Side-chain edits in a nanobody against Lrs14

The target was the HTH-type transcriptional regulator Lrs14 from Sulfuracidifex: MNSQIEILDTARESIKCCYKISDTDFDCLVLLAKLGRPTSSEEMASVMNLSKTTVENSLKKLLDLDLIARQKSNDESRRIGRPKFIYTVSDELLNKIKEDLNRCAETIKNSISASS

The starting binder was this nanobody, numbered sequentially along its chain: QVQLVESGGGLVQAGGSLRLSCAASGYIDDNTNFGWFRQAPGKEREGVAAMQEEIDFILYADSVKGRFTISRDKGKNTVYLQMDSLKPEDTATYYCAANSLGRGGTIDYQWGQGTQVTVSS

Computed backbone of the complex, before any changes:
Amino acid sequence: MNSQIEILDTARESIKCCYKISDTDFDCLVLLAKLGRPTSSEEMASVMNLSKTTVENSLKKLLDLDLIARQKSNDESRRIGRPKFIYTVSDELLNKIKEDLNRCAETIKNSISASS
Amino acid sequence: QVQLVESGGGLVQAGGSLRLSCAASGYIDDNTNFGWFRQAPGKEREGVAAMQEEIDFILYADSVKGRFTISRDKGKNTVYLQMDSLKPEDTATYYCAANSLGRGGTIDYQWGQGTQVTVSS
């Protein structure tokens, strides 16, 4: 967990550039990684002092990139009302990022080679 | 429930510094999130700094990043906002806030009364 956070922080600019995500989107990923447990968008918004809508927009981007996963709460039988979604970082997050960054780097190199 | 009282506001010249304090009393646990918000006349209240100390998570608004620092003294139950390199645009009422996740997933917010910060050019 600690080494995962350090790697994310070190690669912040590369990750943002290759995935085309904002600082807010990246901060949502880091928060989920630091919490290390299934977390609702409401809790994330309260920790970040952001609106639920802002956080959910970032979570949607992270979901589309397969950097996080979403599921319904496992405690639905104990709660009255509608189930809520909970979010976690994807399994093997660092392996996925490494593969994606490698692909991003190859695309850049191929663009330069094609022009020559 | 938490009670919050801000202090340390005032009038300061551009480029100056102020340190806001937020004395917290009542029930506080490791799941309590702290933050600072501000509201200038005619504008919506905006988040300035957020802190969840137990996971070492701190976040700043872009407009204050590098100039403002949030911190907490657990022994005094006090949250601080150190504001350096102040600009006239920082003029606002500053509010301390605390929140935690309630049962059923609701967020329980507590707000201080606010303290005025005025930055003259």
């Amino acid at each position: 967990m600690n080494s995962q956070i350090e790697i994310l922080d070190t690669a912040r600019e590369s990750i943002k550039c290759c995935y085309k995500i904002s600082d807010t989107d990246f901060d949502c990923l880091v928060l989920l990684a630091k919490l290390g447990r299934p977390t609702s968008s409401e809790e994330m918004a309260s920790v970040m002092n952001l609106s639920k809508t802002t956080v959910e927009n970032s979570l949607k981007k992270l979901l589309d990139l397969d950097l996080i996963a979403r599921q319904k709460s496992n405690d639905e039988s104990r709660r009255i009302g509608r189930p809520k979604f909970i979010y976690t970082v994807s399994d093997e997050l660092l392996n996925k990022i490494k593969e994606d960054l490698n692909r991003c780097a190859e695309t850049i190199k191929n663009s330069i080679s094609a022009s020559s | 429930q938490v009670q919050l009282v801000e202090s340390g506001g005032g009038l300061v010249q551009a480029g100056g510094s102020l340190r806001l304090s937020c004395a917290a009393s009542g029930y506080i646990d490791d799941n309590t999130n702290f933050g600072w918000f501000r509201q200038a006349p005619g504008k919506e209240r905006e988040g300035v700094a957020a802190m969840q100390e137990e996971i070492d998570f701190i976040l700043y608004a872009d407009s204050v990043k590098g100039r403002f620092t949030i911190s907490r003294d657990k022994g005094k139950n006090t949250v601080y906002l150190q504001m350096d390199s102040l600009k006239p645009e920082d003029t606002a009422t500053y509010y301390c806030a605390a929140n935690s996740l309630g049962r059923g997933g609701t967020i329980d917010y507590q707000w201080g009364q606010g303290t005025q910060v005025t930055v003259s050019s």

All structures and binding effects described here were predicted by computation, not measured.

The first variant carried p.Ile107Gly in CDR3, where the isoleucine had packed against target Glu42 and Ser46. It was probably a worse binder than its parent, the starting sequence. Glycine made no steady contact, and the hydrogen bond to the target's Ser46 backbone passed from binder Asn99 to Tyr109. Lost packing was the likely cost, since glycine has no side chain.

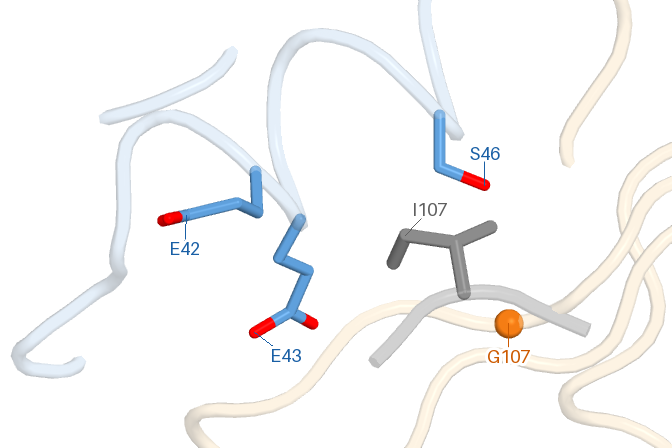
p.Ile107Gly near target Glu42, Glu43 and Ser46, with the old side chain gray, the new one orange and target residues blue. These views use one predicted model apiece and draw its polar contacts as dashes; a bond that most other predictions lack is treated as absent in the text.

In p.Phe34Glu/p.Leu59Trp/p.Leu101His, the phenylalanine had grazed target Asn49, the CDR2 leucine had packed on Asp27 and Met48, and the CDR3 leucine on Glu43. Against the parent sequence, the prediction was worse. Both leucine replacements kept their contacts, tryptophan also reached target Leu50, and binder Lys65 gained a salt bridge to target Asp27. Glutamate had no steady partner and may have disturbed the fold, but the contacts did not explain the decline.

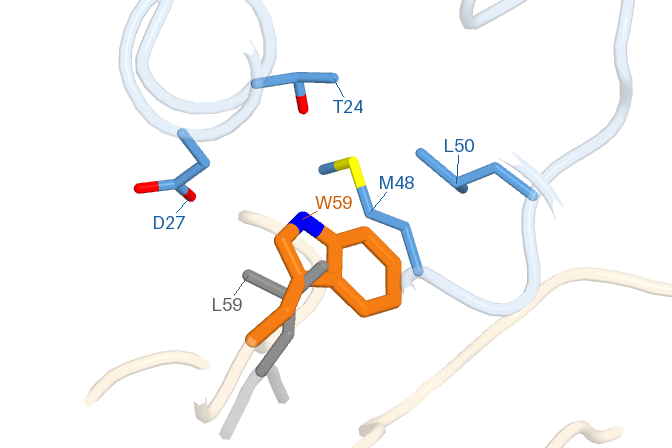
p.Leu59Trp beside target Thr24, Asp27, Met48 and Leu50.

The edit p.Ile55Asp replaced a CDR2 residue that rested on target Leu35. Predicted binding strength seemed far lower than for the parent sequence. No reliable pose emerged, probably because a carboxylate is costly to strip of water and gains little beside a leucine.

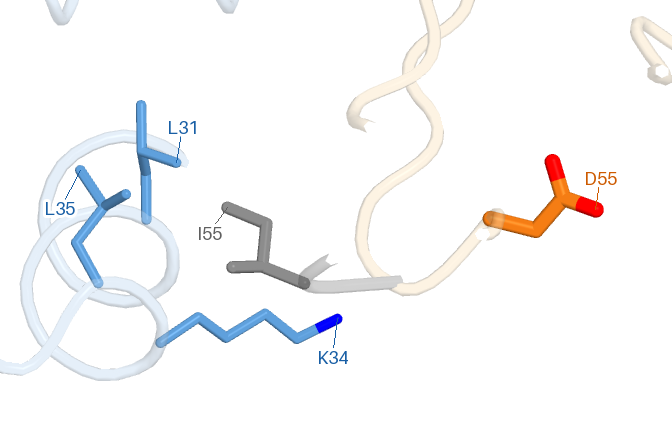
p.Ile55Asp, overlaid on the parent's pose, near target Leu31, Lys34 and Leu35.

Next came p.Phe57Ile/p.Leu59Ser/p.Gly105Leu. Binder Phe57 had covered target Leu31, Val47 and Met48, Leu59 had met Asp27 and Met48, and Gly105 had brushed Glu42. Placed in the parent sequence, these edits seemed very unfavorable to modelled binding. The complex could not be positioned with confidence. Shrinking both CDR2 side chains plausibly uncovered a hydrophobic patch.

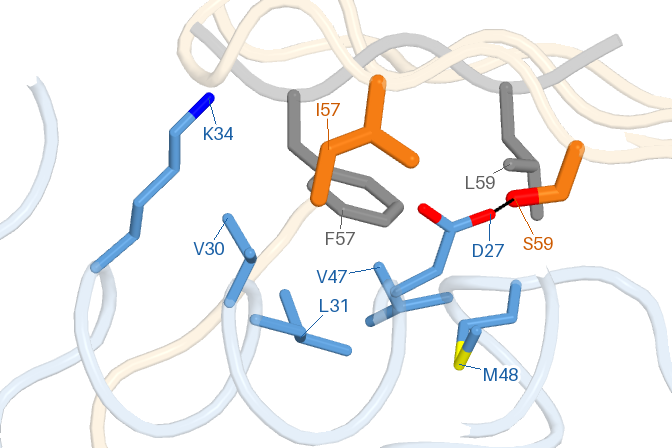
p.Phe57Ile/p.Leu59Ser with target Asp27, Leu31, Val47 and Met48.

The variant p.Phe57Val/p.Leu59Trp/p.Ile107Asn altered the same CDR2 pair, along with the isoleucine on target Glu42 and Ser46. The prediction was a much worse binder. Its placement was uncertain. A larger ring at binder position 59 may have been unable to compensate for smaller or more polar side chains elsewhere.

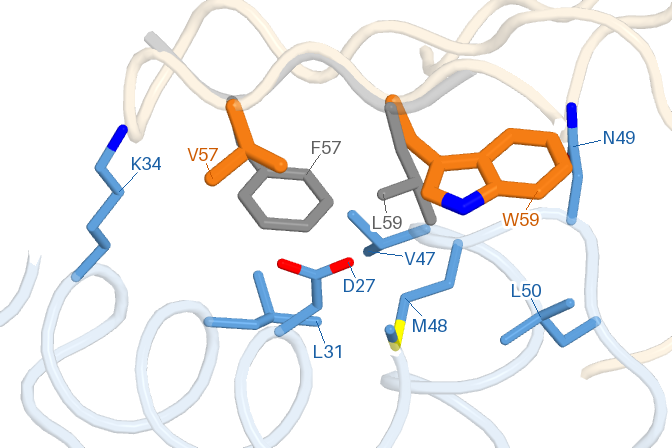
p.Phe57Val/p.Leu59Trp, overlaid on the parent's pose, near target Asp27, Leu31, Val47 and Met48.

In p.Ile58Thr/p.Ile107Gly/p.Tyr109Thr, binder Ile58 had lacked a steady contact, Ile107 had lain on target Glu42 and Ser46, and Tyr109 had skimmed Ala45 and Ser46. This was probably a far worse binder, and it had no dependable pose. The glycine edit had been unfavorable alone, and removing the tyrosine that then supplied a hydrogen bond may have deepened the loss.

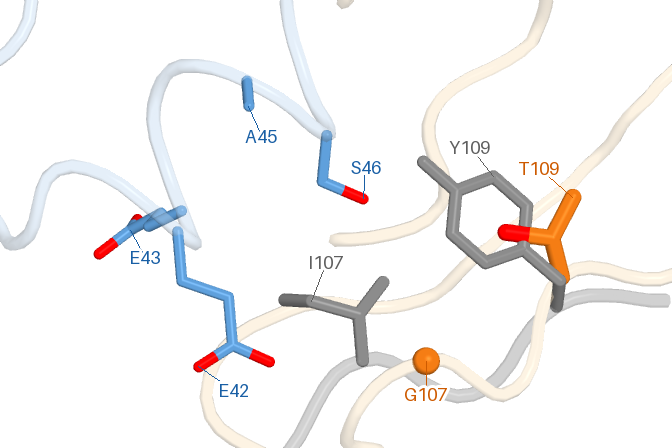
p.Ile107Gly/p.Tyr109Thr near target Glu42, Glu43, Ala45 and Ser46.

The edits p.Asn33Tyr/p.Gly35Ile/p.Leu59Phe replaced an asparagine that hydrogen-bonded to target Ser46 and packed on Val47, a glycine just touching Asn49, and the leucine on Asp27 and Met48. Compared with the parent sequence, the computed result was far worse. No convincing complex formed. The two larger CDR1 residues may have crowded the target, though no edit was isolated.

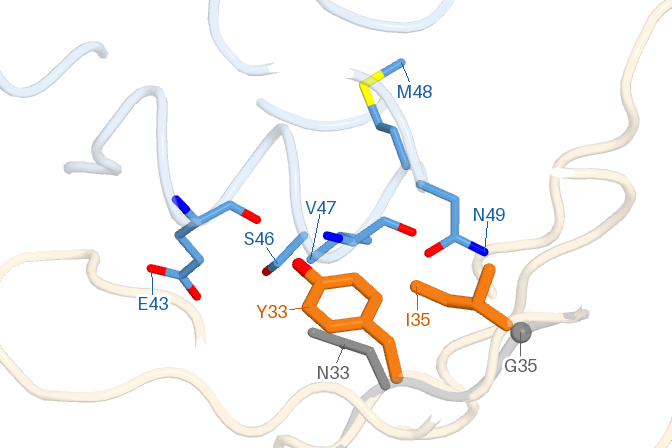
p.Asn33Tyr/p.Gly35Ile, overlaid on the parent's pose, near target Ser46, Val47 and Asn49.

With p.Asp56Ser/p.Phe57Met/p.Gly105Asp, the contacts concerned were a backbone hydrogen bond to target Lys34, the ring's packing on Leu31, Val47 and Met48, and a slight touch on Glu42. Binding was expected to be weaker than for the parent sequence. Serine kept the backbone bond, and the new aspartate formed a salt bridge with target Lys84. However, methionine held only Leu31, and binder Asn99 lost its bond to the target's Ser46 backbone. These losses apparently outweighed the charge pair.

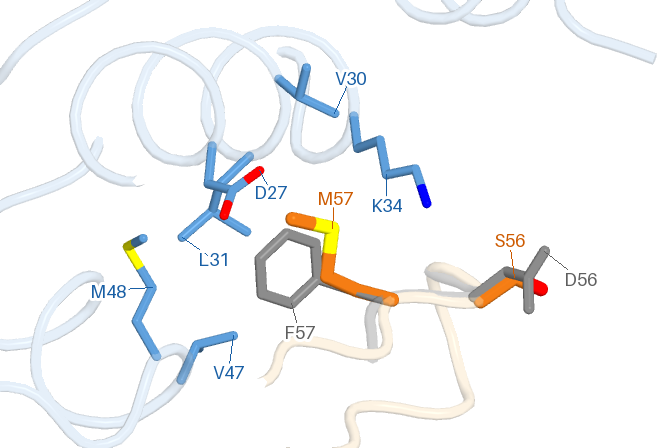
p.Asp56Ser/p.Phe57Met with target Leu31, Lys34, Val47 and Met48.

In p.Ala50Phe/p.Asn99Gln/p.Gly105Leu, the alanine had sat against target Met48 and Asn49, the asparagine had bonded to the Ser46 backbone, and the glycine had grazed Glu42. The combination appeared highly unfavorable to predicted binding. The pose was unresolved. A ring may not fit where a methyl group already meets the target, and glutamine's extra length could misplace the amide.

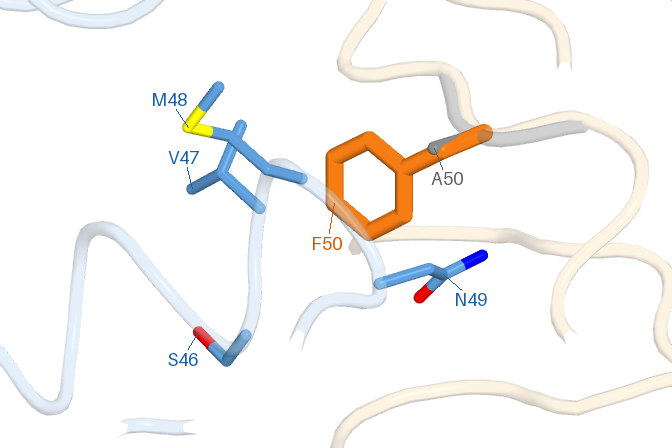
p.Ala50Phe, overlaid on the parent's pose, near target Val47, Met48 and Asn49.

The variant p.Leu59Phe/p.Gly105Tyr/p.Ile107Val changed the leucine on target Asp27 and Met48, the glycine near Glu42, and the isoleucine on Glu42 and Ser46. The model indicated a better binder, and this became the parent sequence. Phenylalanine extended its packing to target Thr24 and Leu50, tyrosine lightly touched Glu42 and Lys84, and valine retained Ser46. A close approach between binder Asp62 and target Asp23 also disappeared. Broader packing and less repulsion were plausible causes, although no edit could be credited alone.

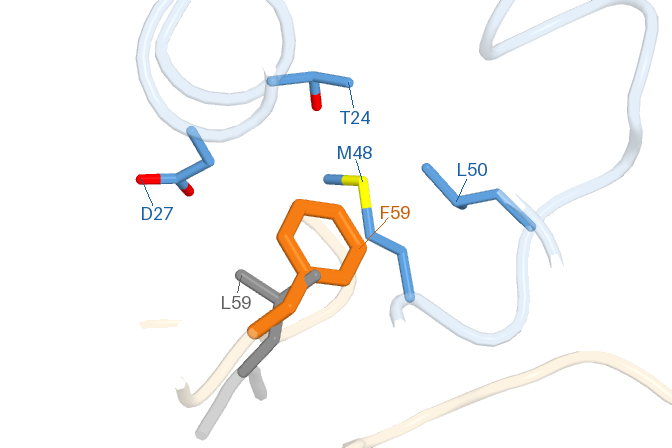
p.Leu59Phe beside target Thr24, Asp27, Met48 and Leu50.

Next was p.Phe57Leu/p.Tyr105Pro/p.Tyr109Pro. In this parent, Phe57 had packed on target Leu31, Lys34, Val47 and Met48, Tyr105 had brushed Glu42 and Lys84, and Tyr109 had hydrogen-bonded to Asn49. The variant was probably a much worse binder, with no trustworthy pose. Three rings were gone, and two prolines may have distorted CDR3.

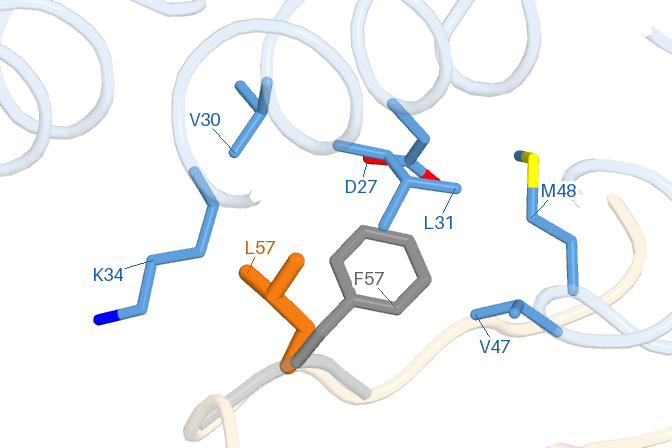
p.Phe57Leu with target Leu31, Lys34, Val47 and Met48.

In p.Asp56Gly/p.Phe59Leu/p.Leu101Val, the aspartate's backbone had bonded to target Lys34, the phenylalanine had spanned Thr24, Asp27, Met48 and Leu50, and the leucine had lain on Glu43. The prediction was far worse than for the parent sequence. Glycine and valine kept those contacts, but the restored leucine reached only Met48. Binder Gln52 left target Val47, and binder Lys65 lost a salt bridge with target Asp23. New CDR3 contacts apparently failed to offset the thinner packing in CDR2.

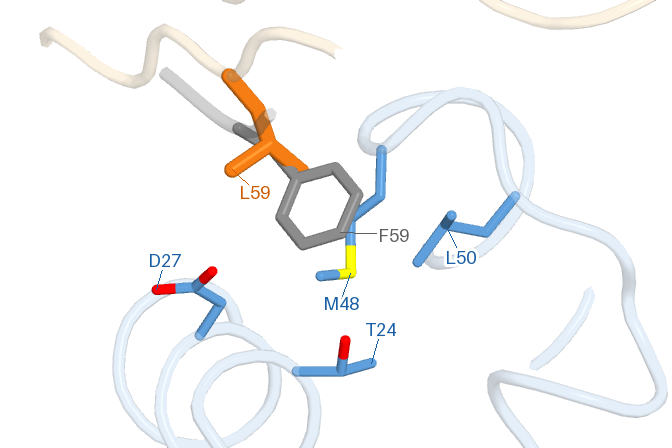
p.Phe59Leu beside target Thr24, Asp27, Met48 and Leu50.

The edits p.Asn33Arg/p.Gly104Pro/p.Tyr105Phe replaced an asparagine packed on target Val47, a glycine grazing Lys84, and the tyrosine near Glu42 and Lys84. Modelled binding strength fell far below that of the parent sequence. No clear binding position was found. Arginine may have been too large for its site, or proline too restrictive for the loop.

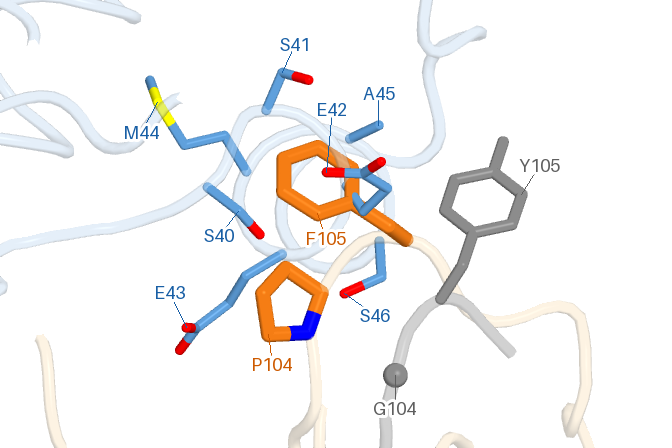
p.Gly104Pro/p.Tyr105Phe, overlaid on the parent's pose, near target Ser40, Glu42 and Glu43.

In p.Phe34Val/p.Ile55Leu/p.Phe57Met, binder Phe34 had skimmed target Asn49, Ile55 had packed on Lys34 and Leu35, and Phe57 on Leu31, Lys34, Val47 and Met48. Together the edits seemed strongly unfavorable to computed binding. The pose shifted, and valine made no steady contact. Leucine still met target Leu35, but methionine lay on Val30, Leu31 and Lys34, away from Val47 and Met48. Binder Phe59 left target Leu50, and binder Leu101 left target Glu43. A flexible chain may have anchored the loop less well than a ring.

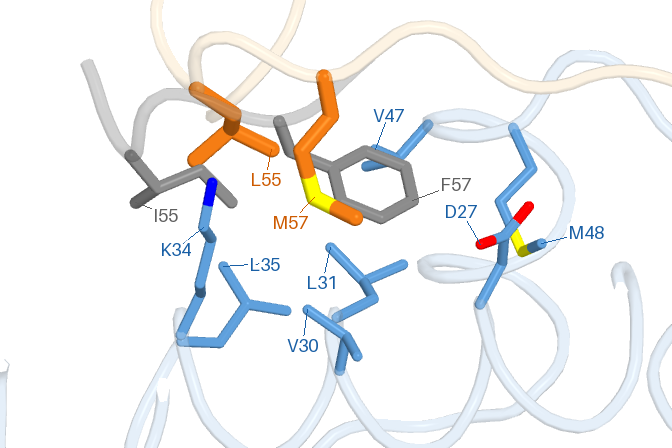
p.Ile55Leu/p.Phe57Met with target Val30, Leu31, Lys34, Leu35, Val47 and Met48.

The variant p.Phe59Met/p.Asn99Gln/p.Gly104Trp replaced the ring on target Thr24, Asp27, Met48 and Leu50, the asparagine bonded to the Ser46 backbone, and the glycine near Lys84. A far worse binder was predicted, and its orientation remained uncertain. Reduced packing, a displaced amide or tryptophan's bulk could each have contributed.

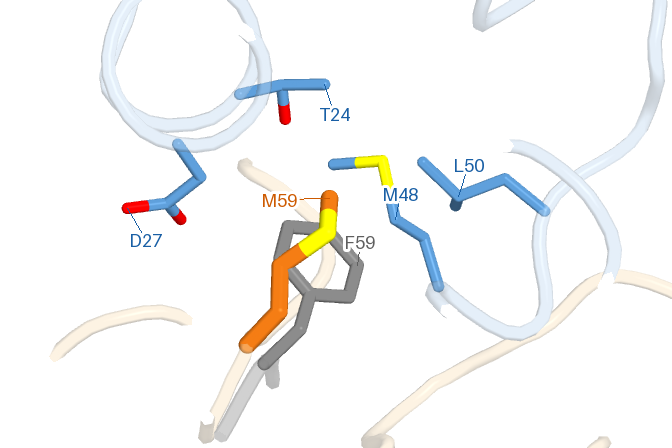
p.Phe59Met beside target Thr24, Asp27, Met48 and Leu50.

The residues replaced in p.Phe34Leu/p.Glu53Asp/p.Gly104Asp had, respectively, grazed target Asn49, made no steady contact, and grazed Lys84. This was probably a better binder, and it became the parent sequence. The contacts at these positions were essentially unchanged and did not explain the gain. Attraction between binder Asp104 and target Lys84 was possible, but no salt bridge appeared.

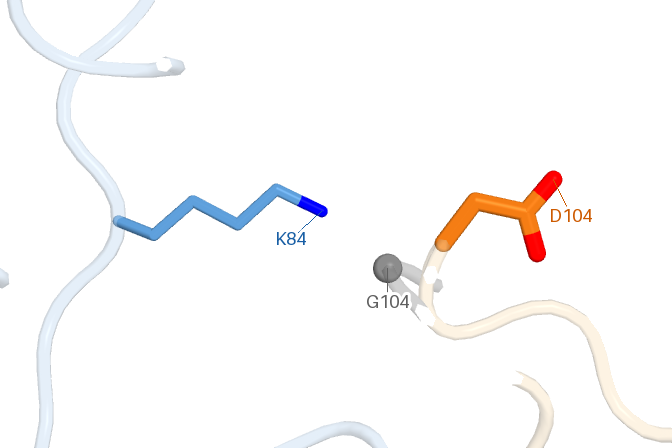
p.Gly104Asp near target Lys84.

In p.Phe57Tyr/p.Tyr105Met/p.Tyr109Gln, the phenylalanine had covered target Leu31, Lys34, Val47 and Met48, binder Tyr105 had by now packed on target Ser40 and Lys84, and Tyr109 had brushed Asn49. Against the parent sequence, the modelled result was far worse. The binder had no credible placement. A hydroxyl may have suited the hydrophobic patch poorly, though two CDR3 rings were also lost.

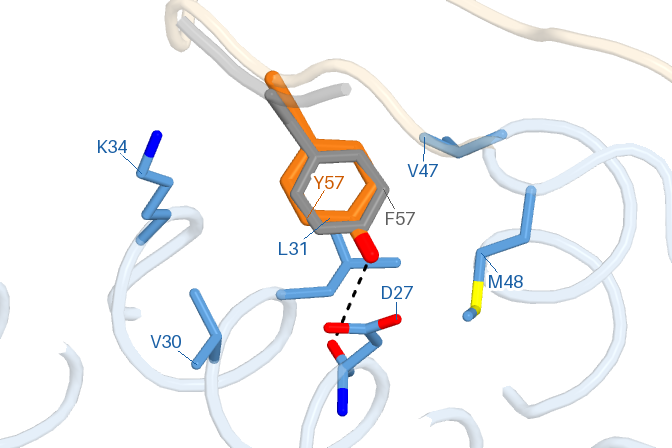
p.Phe57Tyr with target Leu31, Lys34, Val47 and Met48.

The edit p.Gln52Arg changed a CDR2 residue packed on target Val47. Predicted binding strength seemed higher than for the parent sequence, and the edit was carried forward. Arginine kept that packing and added a salt bridge to target Glu43, while binder Asn99 gained packing on target Ser46. Its long chain could serve a nonpolar surface and an acid at once, which apparently outweighed repulsion from nearby target Arg37.

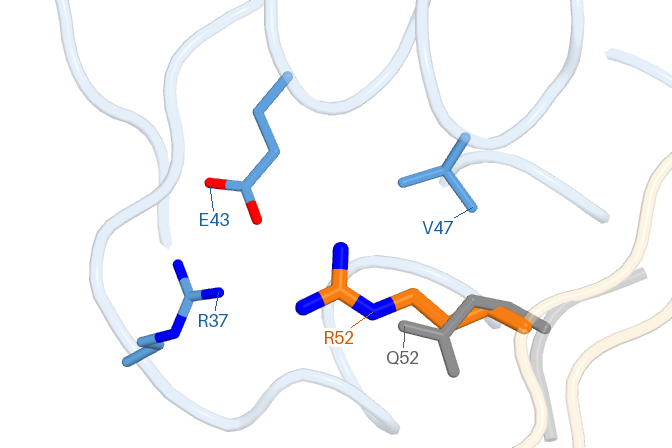
p.Gln52Arg with target Arg37, Glu43 and Val47.

The variant p.Asn33Asp/p.Arg52Ile/p.Phe57Gly replaced that arginine, the asparagine on target Ser46 and Val47, and the ring on Leu31, Lys34, Val47 and Met48. In the parent sequence, these edits appeared very unfavorable to predicted binding. No reliable pose remained, plausibly because the salt bridge and much hydrophobic packing were removed together.

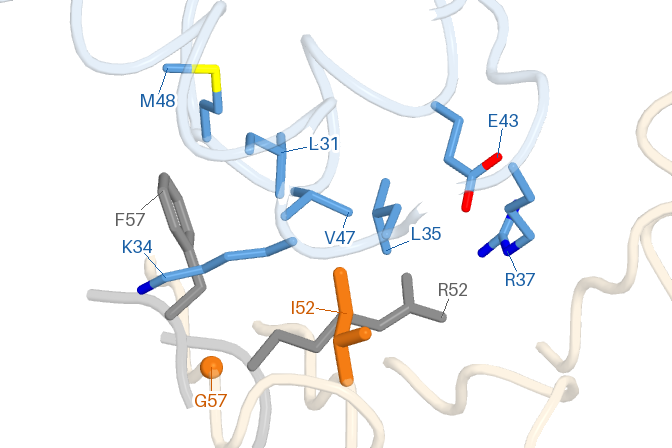
p.Arg52Ile/p.Phe57Gly, overlaid on the parent's pose, near target Leu31, Glu43, Val47 and Met48.

The best design overall carried p.Phe34Leu/p.Gln52Arg/p.Glu53Asp/p.Leu59Phe/p.Gly104Asp/p.Gly105Tyr/p.Ile107Val. It was predicted to bind far better than the start, with a confidently modelled interface.

Its sequence was: QVQLVESGGGLVQAGGSLRLSCAASGYIDDNTNLGWFRQAPGKEREGVAAMRDEIDFIFYADSVKGRFTISRDKGKNTVYLQMDSLKPEDTATYYCAANSLGRDYTVDYQWGQGTQVTVSS

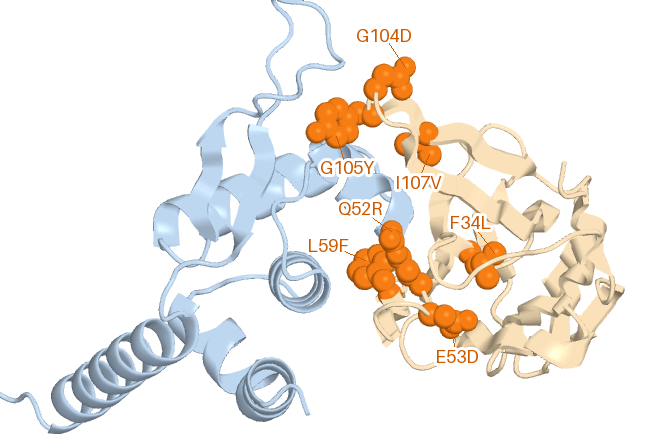
The final complex, with the target pale blue, the binder pale orange and side chains that differ from the start as orange spheres.

The predictions favored a largely hydrophobic CDR2: Ile55 on target Lys34 and Leu35, Phe57 across Leu31, Val47 and Met48, and Phe59 across Thr24, Asp27, Met48 and Leu50. Every variant replacing Phe57 fared worse, although each also carried other edits. Binder Arg52 suited the site between target Val47 and Glu43. Around target Ser46, the favored designs kept short amides at binder positions 33 and 99 and a branched aliphatic residue at 107, with Leu101 and Tyr105 packing nearby. Binder Ala50 and the framework met target Asn49.

The clearest edits to avoid, on these predictions, were aspartate at binder position 55 and glycine at 107. With less certainty, the predictions also disfavored bulk at 33, 35 and 50, prolines in CDR3, and salt bridges gained at the expense of hydrophobic packing.